Reading a nanobody interface on a helix-turn-helix protein, one substitution at a time

The target is a DNA-binding helix-turn-helix protein from Selenomonas, possibly shown here as a single domain of a longer chain. Proteins of this family typically recognize DNA by fitting a helix into its groove. The structures and binding outcomes below are all computed; none has been measured in a laboratory.

Target sequence: MLNIERGEGEVRETKKKTNLLVARVASGKTQRQVAQEAQINERVYQNYEYDENEPRIRTAIRIADALGVKDVRSLWGGNPVRA

The binder is a nanobody, a single antibody domain that usually contacts its target through three loops, CDR1 to CDR3. Residues are numbered sequentially along each chain shown.

Starting design: EVQLVESGGGLVQPGGSLRLSCAASGRISSINVMGWFRQAPGKGRELVASIIISNGEKYYPDSVEGRFTISRDNAKRMVYLQMNSLRAEDTAVYYCAALVLDSSGKYHKYWGQGTQVTVSS

In silico complex, binder last:
Amino acid sequence: MLNIERGEGEVRETKKKTNLLVARVASGKTQRQVAQEAQINERVYQNYEYDENEPRIRTAIRIADALGVKDVRSLWGGNPVRA
Amino acid sequence: EVQLVESGGGLVQPGGSLRLSCAASGRISSINVMGWFRQAPGKGRELVASIIISNGEKYYPDSVEGRFTISRDNAKRMVYLQMNSLRAEDTAVYYCAALVLDSSGKYHKYWGQGTQVTVSS
Repeated sequence: MLNIERGEGEVRETKKKTNLLVARVASGKTQRQVAQEAQINERVYQNYEYDENEPRIRTAIRIADALGVKDVRSLWGGNPVRA
Repeated sequence: EVQLVESGGGLVQPGGSLRLSCAASGRISSINVMGWFRQAPGKGRELVASIIISNGEKYYPDSVEGRFTISRDNAKRMVYLQMNSLRAEDTAVYYCAALVLDSSGKYHKYWGQGTQVTVSS
């Protein structure tokens, strides 16, 4: 019936919907804006959004500041505040 | 296909309050962010509030922080914007928006038709 959405071939996009991506969109900022404010290259920032690399702690803090996020665990942590 | 319908706009005096509502319908299970934008005459749309659906985190620009509050009713697929201490510069058409990550891995933004808010003495 409508069970096609679970197959690998049905969803071949490998990009992951990361907490960082969602937070950036919620903040209303572009990838370029966040990268500039965090003092990193835009492509480097994009790799973080796609979970292809992760930032060192100081860079993570600058990104969180750029996004207005107080708790970096909401972006890269394993223990969410909610459920 | 996400459909968004705003309501609650109107005329209000400076210092007054207004509450906007946004009803979402259609394929809403994949909405990641809902928010409110506004557009004053001759200006582009600007974000005034957003909320991440999965965790409830909220975002506001400095121009409205402390005066506007976004909230949602999980059971009714509704998002609200409480606007307090309204000023003349808040006059604009207010749009509800939703961000959806589609099955191709791209994100899409959906807009409602807008509701007019006019702050005038």

In the modelled complex, the nanobody sits on a helical stretch of the target and two nearby loops. Binder Val33 (CDR1) rests against target Ala26. In CDR2, Ser50 touches Ala26 and hydrogen-bonds to its backbone, Ile52 lies over Val22, Ala23 and Ala26, and Tyr59 covers Ala26, Ser27 and Val69. In CDR3, Leu99 meets Val25 and Leu101 lies along Lys17. The surface is thus mostly small and nonpolar, with a positive charge at one edge. Each design below is compared with the template, meaning the best design so far.

Problem: Binder Asn32, in CDR1, makes only slight contact with target Lys17 and Val22. Consider p.Asn32Gly, which removes the side chain. Is it correct to say that this variant outperforms the template in binding the target?

Solution: Incorrect; it is predicted to underperform. The model gives no reliable placement for Gly32, so there are no new contacts to read. Losing a polar side chain near a lysine may contribute. The template is unchanged.

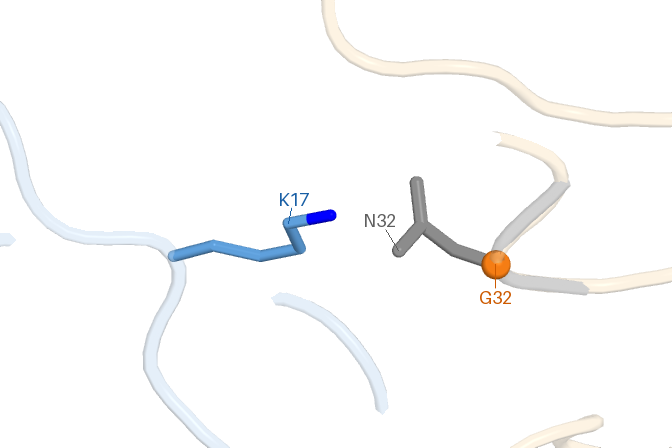
Close-up of p.Asn32Gly laid onto the earlier design's pose, with the old side chain in gray, the new residue in orange and target Lys17 in blue. Here and below, any dashes link polar atoms that lie close in one sampled model; the text counts only contacts that most of the models share.

Problem: The same Asn32 is now replaced by an acid of similar size, p.Asn32Asp. Is this substitution expected to increase the affinity of the binder for the target?

Solution: Yes, an increase is expected. Asp32 packs against target Lys17 and forms a salt bridge with it, while the modelled pose shifts. Opposite charges attract, which probably explains the gain. This variant becomes the template.

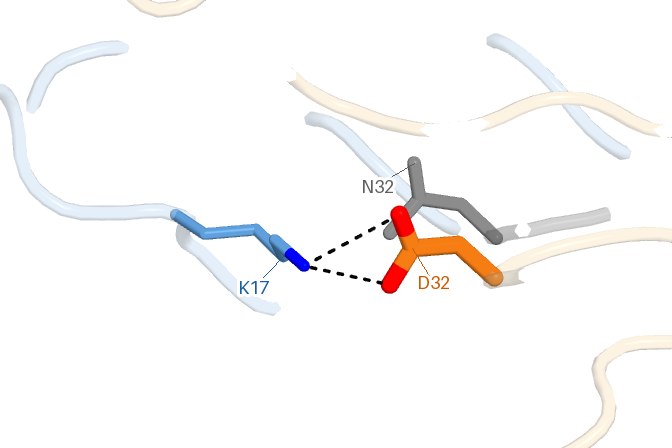
Close-up of p.Asn32Asp with target Lys17.

Problem: Binder Tyr107, in CDR3, packs against target Val25. Explain what p.Tyr107Trp, a larger aromatic, does to the binding of the binder.

Solution: It is predicted to leave binding about unchanged. Trp107 touches Val22 as well as Val25, and the pose shifts. One aromatic residue replaces another here, so the nonpolar character is largely kept, and the extra contact brings no visible benefit. The template stays.

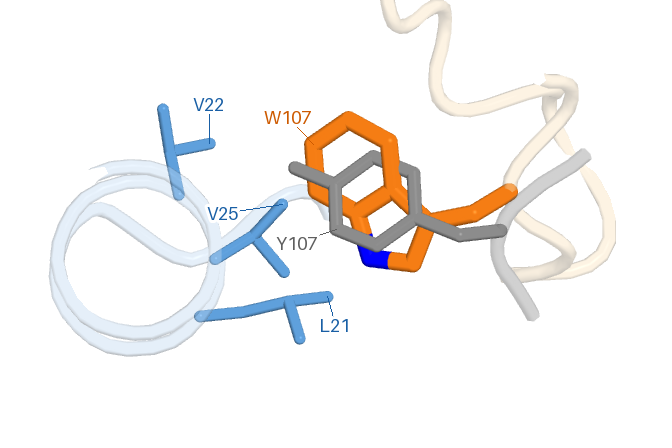
Close-up of p.Tyr107Trp with target Leu21, Val22 and Val25.

Problem: Take p.Val33Trp + p.Asp102Trp. Val33 (CDR1) packs against target Ala26, whereas Asp102 (CDR3) has no steady contact with the target. Is it correct to say that the double variant outperforms the template?

Solution: Incorrect; it is predicted to underperform. Neither tryptophan has a reliable modelled placement. Trp33 may be too bulky for a spot that holds a valine against an alanine, but the two substitutions come together and their effects cannot be separated. The template stays.

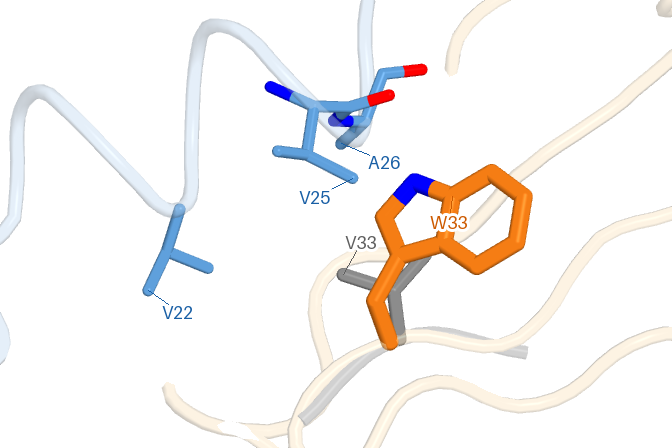
Close-up of p.Val33Trp laid onto the earlier design's pose, with target Val22, Val25 and Ala26.

Problem: Binder Tyr59, in CDR2, lies against target Ala26 and Ser27. Is p.Tyr59Met, which trades an aromatic ring for a flexible nonpolar chain, expected to increase affinity?

Solution: No; no real change is expected. Met59 keeps both contacts and adds Ala23 as the pose shifts. A long nonpolar side chain seems able to stand in for the ring. The template stays.

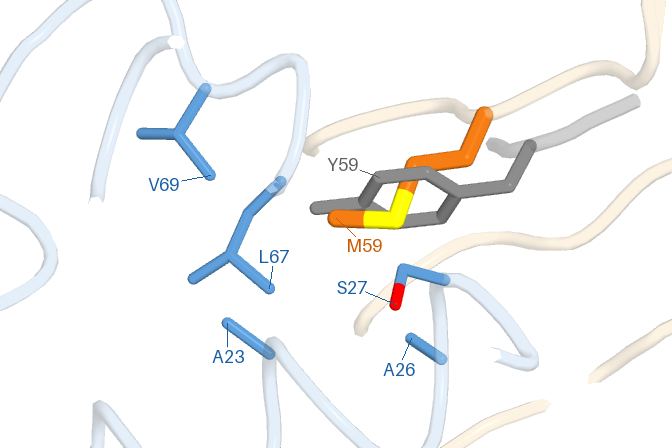
Close-up of p.Tyr59Met with target Ala23, Ala26, Ser27, Leu67 and Val69.

Problem: Ile52 (CDR2) packs against target Val22 and Ala26, and Leu99 (CDR3) against Val25. Explain what p.Ile52Trp + p.Leu99Trp does to binding.

Solution: It is predicted to impair binding severely. Neither tryptophan has a reliable placement. Two large rings may simply not fit where smaller side chains sat, though this design cannot say which one does the harm. The template stays.

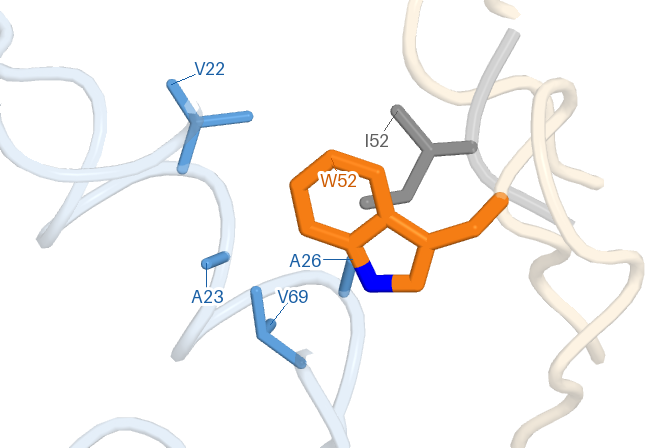
Close-up of p.Ile52Trp with target Val22, Ala23, Ala26 and Val69.

Problem: Return to Tyr59, beside target Ala26 and Ser27, and consider p.Tyr59Asp. Is it correct to say that this short, charged replacement outperforms the template?

Solution: Incorrect; it is predicted to underperform by a wide margin. Asp59 has no reliable placement. A negative charge is a poor match for a largely nonpolar patch, which is the likely reason. The template stays.

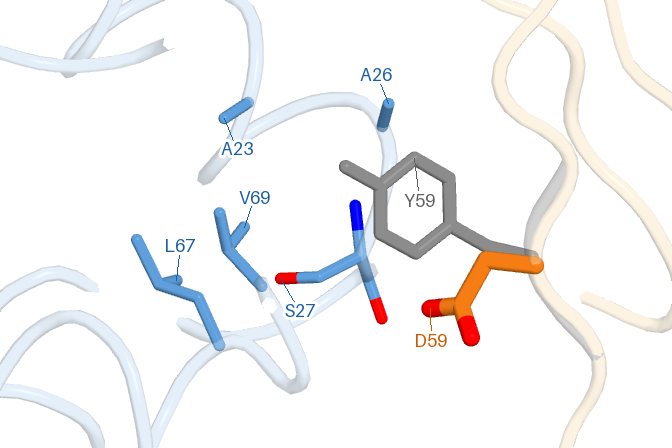
Close-up of p.Tyr59Asp laid onto the earlier design's pose, with target Ala23, Ala26, Ser27, Leu67 and Val69.

Problem: Ile52 still packs against target Val22 and Ala26. Is p.Ile52Phe, nonpolar but larger, expected to increase affinity?

Solution: No; a large decrease is expected. Phe52 cannot be placed reliably. Since the nonpolar character is retained, the ring's size and shape are the likelier problem. The template stays.

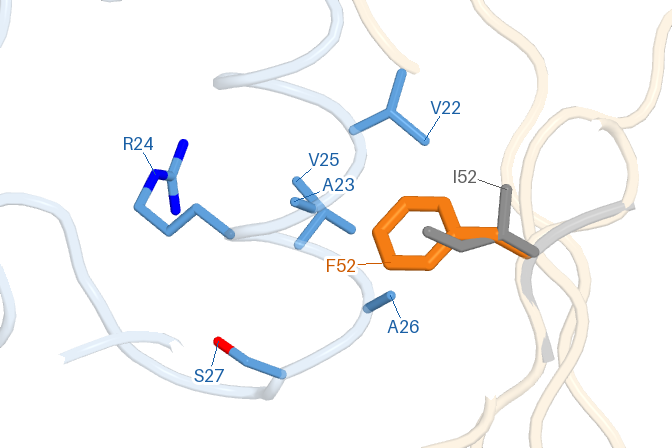
Close-up of p.Ile52Phe laid onto the earlier design's pose, with target residues Val22 to Ser27.

Problem: Now consider p.Asp32Glu + p.Ile52Leu. Asp32 holds a salt bridge with target Lys17; Ile52 packs against Val22 and Ala26. Both substitutions look conservative: one keeps the charge, the other the nonpolar character. Explain what they do to binding.

Solution: Together they are predicted to impair binding severely. Neither new residue has a reliable placement. Similar chemistry in a different shape may not be enough here, but the pair does not show which position matters more. The template stays.

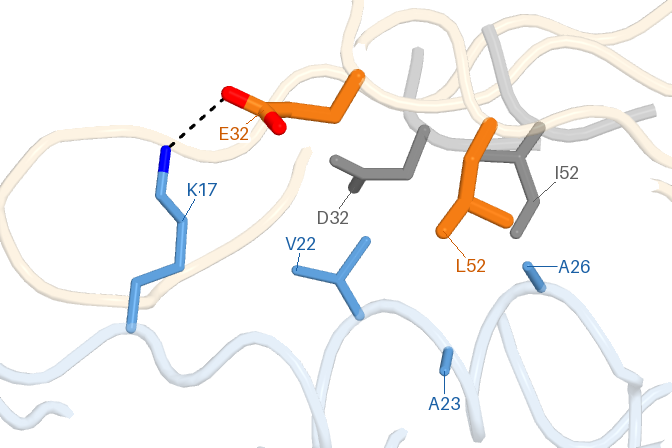
Close-up of p.Asp32Glu + p.Ile52Leu with target Lys17, Val22, Ala23 and Ala26.

Problem: Binder Ser54, in CDR2, has no steady contact with the target. Is it correct to say that p.Ser54Ala, which removes a hydroxyl group, outperforms the template?

Solution: Correct; it is predicted to outperform it. Yet Ala54 has no steady contact with the target either, so the contacts do not explain the gain. This variant becomes the template.

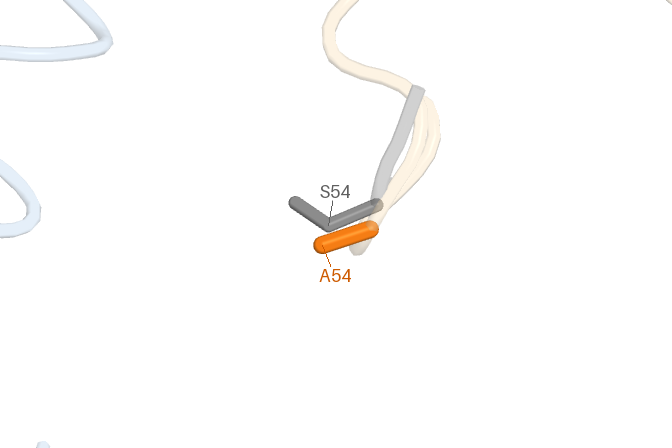
Close-up of p.Ser54Ala, with no target residue near enough to be drawn.

Problem: Consider p.Tyr59Phe + p.Leu99Phe. In the current template, Tyr59 covers target Ala23, Ala26, Ser27 and Val69, and Leu99 packs against Val25. Is the pair expected to increase affinity?

Solution: Yes, an increase is expected. Phe59 and Phe99 keep the same partners as the residues they replace, and binder Glu57 now also packs against Val69. Phenylalanine suits nonpolar neighbors, a plausible reason, but the gain belongs to the pair and not to either residue alone. This variant becomes the template.

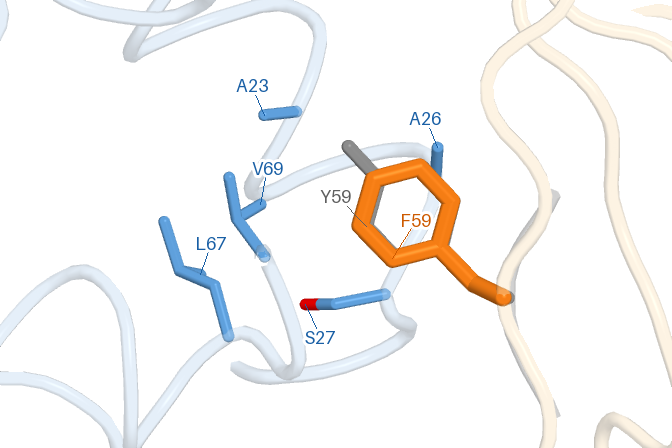
Close-up of p.Tyr59Phe with target Ala23, Ala26, Ser27, Leu67 and Val69.

Problem: Two CDR3 residues change in p.Leu101Ile + p.Tyr107Glu. Leu101 lies along target Lys17, and Tyr107 packs against Leu21 and Val25. Explain what the pair does to binding.

Solution: It is predicted to enhance binding. The pose shifts, and Ile101 touches Lys17, Leu21, Val22 and Val25, while its backbone hydrogen-bonds to Lys17. Binder Ser103 adds a backbone-to-backbone hydrogen bond with Lys17. Glu107 keeps only Val25, and Asp32 no longer packs against Lys17. The wider nonpolar contact of Ile101 is a likely contributor, though the pair is not separated. This variant becomes the template.

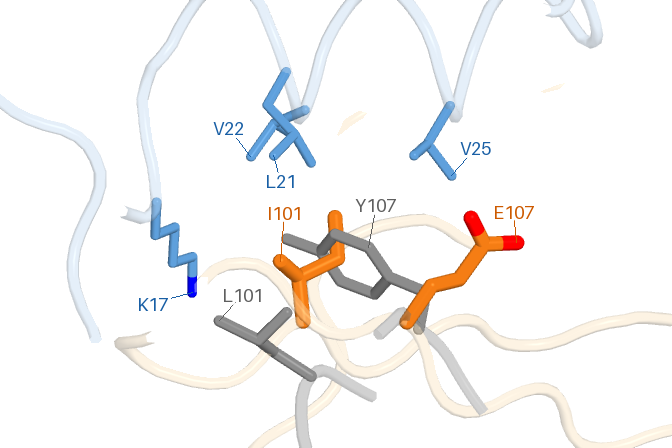
Close-up of p.Leu101Ile + p.Tyr107Glu with target Lys17, Leu21, Val22 and Val25.

Problem: In p.Ala54Gly + p.Gly105Asp, Ala54 starts without a steady target contact, and Gly105 (CDR3) only grazes target Lys16, Lys17 and Leu21. Is it correct to say that the variant outperforms the template?

Solution: Incorrect; it is predicted to underperform. Asp105 packs against target Tyr50 and hydrogen-bonds to it, Gly54 lightly touches Val81, and Asp32 packs against Lys17 again. However, Ser103 loses its hydrogen bond with Lys17 and Glu107 its contact with Val25. These losses may outweigh the gains; the share of each substitution is unknown. The template stays.

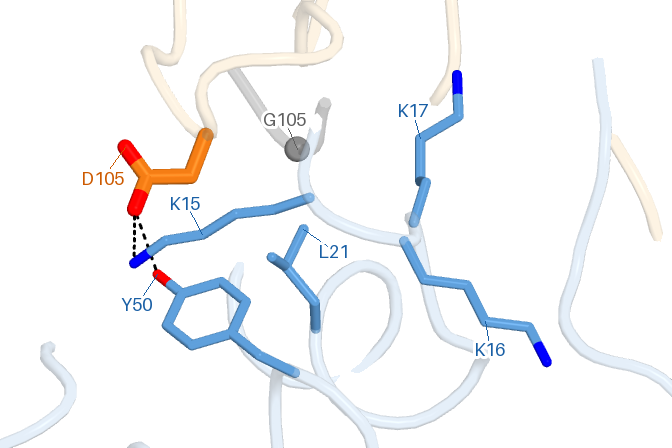
Close-up of p.Gly105Asp with target Lys15, Lys16, Lys17, Leu21 and Tyr50.

Problem: Next comes p.Asp32Asn + p.Gly105Asp. Asp32 forms a salt bridge with target Lys17, and Gly105 again only grazes Lys16, Lys17 and Leu21. Is the pair, which moves a negative charge from one loop to another, expected to increase affinity?

Solution: No; a large decrease is expected. Asp105 gains a salt bridge with Lys15, but Asn32 makes only slight contact with Lys17 and Val22. Hydrogen bonds from Ser103 to Lys17 and from Glu57 to Ser74 also disappear. Losing the charge pair at Lys17 is a likely part of the cost, though the two substitutions remain entangled. The template stays.

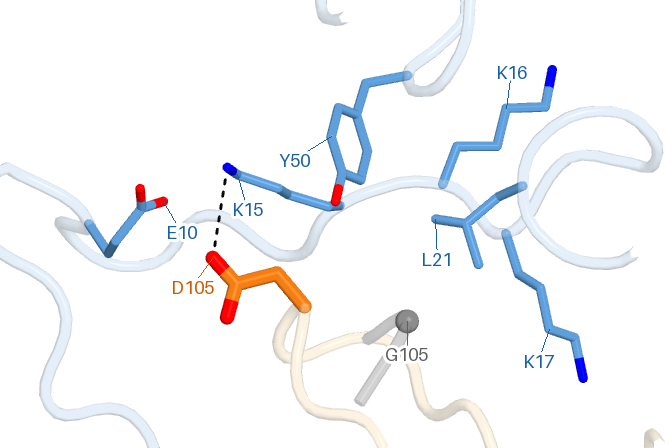
Close-up of p.Gly105Asp, made together with p.Asp32Asn, with target Glu10, Lys15, Lys16, Lys17, Leu21 and Tyr50.

Problem: Ile52 packs against target Val22, Ala23 and Ala26. Explain what p.Ile52Val, which is slightly smaller, does to binding.

Solution: It is predicted to impair binding severely. Val52 reaches only Val22, and the hydrogen bond between Ser103 and Lys17 is lost. The smaller side chain probably fills the site less well. The template stays.

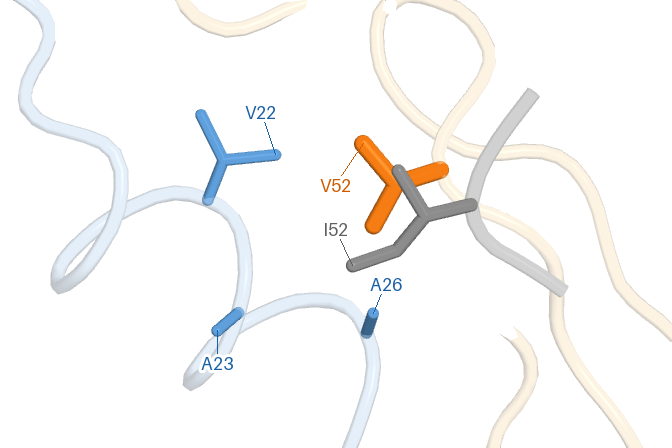
Close-up of p.Ile52Val with target Val22, Ala23 and Ala26.

Problem: Ser50, in CDR2, packs against target Ala26 and hydrogen-bonds to its backbone. Is it correct to say that p.Ser50Glu, longer and charged, outperforms the template?

Solution: Incorrect; it is predicted to underperform by a wide margin. Glu50 still packs against Ala26 but loses the hydrogen bond. Elsewhere, Leu47 leaves Ser27, Ser103 swaps its backbone partner from Lys17 to Lys15, and Asp32 packs against Lys17. A larger, charged side chain probably fits poorly beside a small alanine. The template stays.

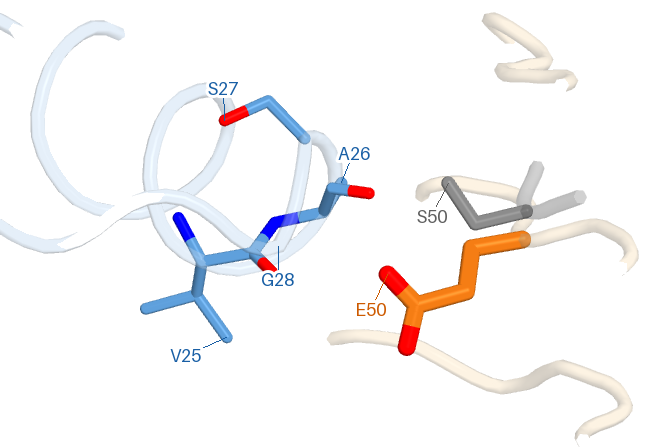
Close-up of p.Ser50Glu with target Val25, Ala26, Ser27 and Gly28.

Problem: Phe59 covers target Ala23, Ala26, Ser27 and Val69. Is p.Phe59Val, still nonpolar but much smaller, expected to increase affinity?

Solution: No; a decrease is expected. Val59 touches only Ala26, and the Ser103 hydrogen bond with Lys17 is also lost. The side chain is probably too small to span the patch. The template stays.

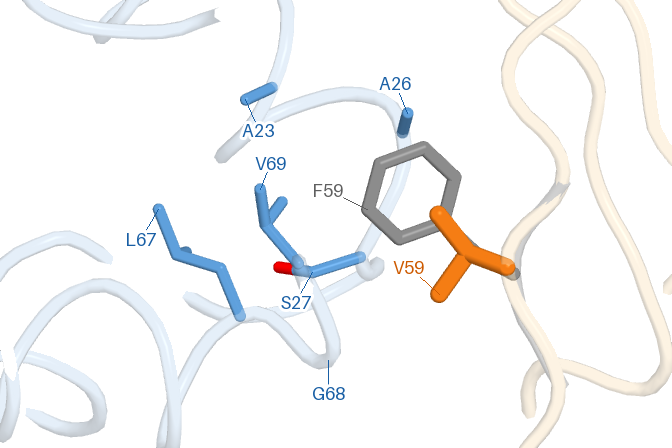
Close-up of p.Phe59Val with target Ala23, Ala26, Ser27, Leu67, Gly68 and Val69.

The best design overall is therefore the template that carries p.Asn32Asp + p.Ser54Ala + p.Tyr59Phe + p.Leu99Phe + p.Leu101Ile + p.Tyr107Glu. It is predicted to bind far better than the starting design, with a confidently modelled interface, but whether it truly binds is unknown.

Final design: EVQLVESGGGLVQPGGSLRLSCAASGRISSIDVMGWFRQAPGKGRELVASIIIANGEKFYPDSVEGRFTISRDNAKRMVYLQMNSLRAEDTAVYYCAAFVIDSSGKEHKYWGQGTQVTVSS

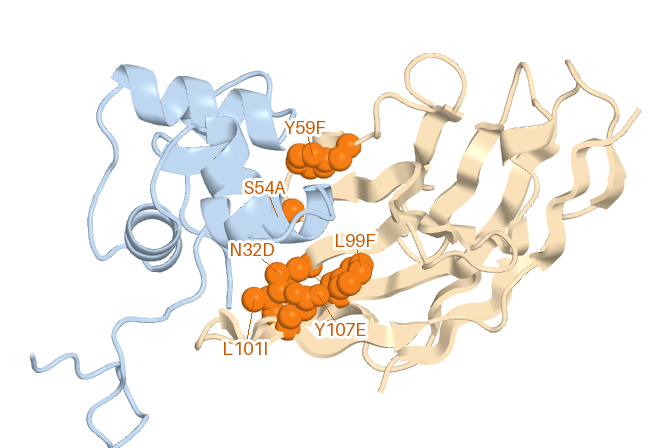
The whole final complex, with the target in pale blue, the binder in pale orange and the side chains that differ from the start as orange spheres.

What does this target want from a binder? The predictions favor a compact nonpolar center with a negative charge at its lysine edge. Position 52 is the strictest: isoleucine covers Val22, Ala23 and Ala26, while valine and phenylalanine each cost a great deal alone, and leucine and tryptophan fail in combinations. Position 59 favors a large, uncharged side chain: tyrosine and methionine are about equal, phenylalanine belongs to an improved pair, valine is too small, and aspartate is strongly disfavored. Position 50 favors a small serine that can hydrogen-bond to the backbone of Ala26, not a glutamate.

At position 32, aspartate facing Lys17 is favored over asparagine and glycine; glutamate appears only in a losing pair, so its own effect is uncertain. In CDR3, phenylalanine at 99, isoleucine at 101 and glutamate at 107 all sit in improved designs, but each arrives with a partner, so their individual worth is unproven. Alanine at 54 helps for reasons the contacts do not show. It seems wise to avoid tryptophan at 33 and aspartate at 105, with the caution that neither is tested alone.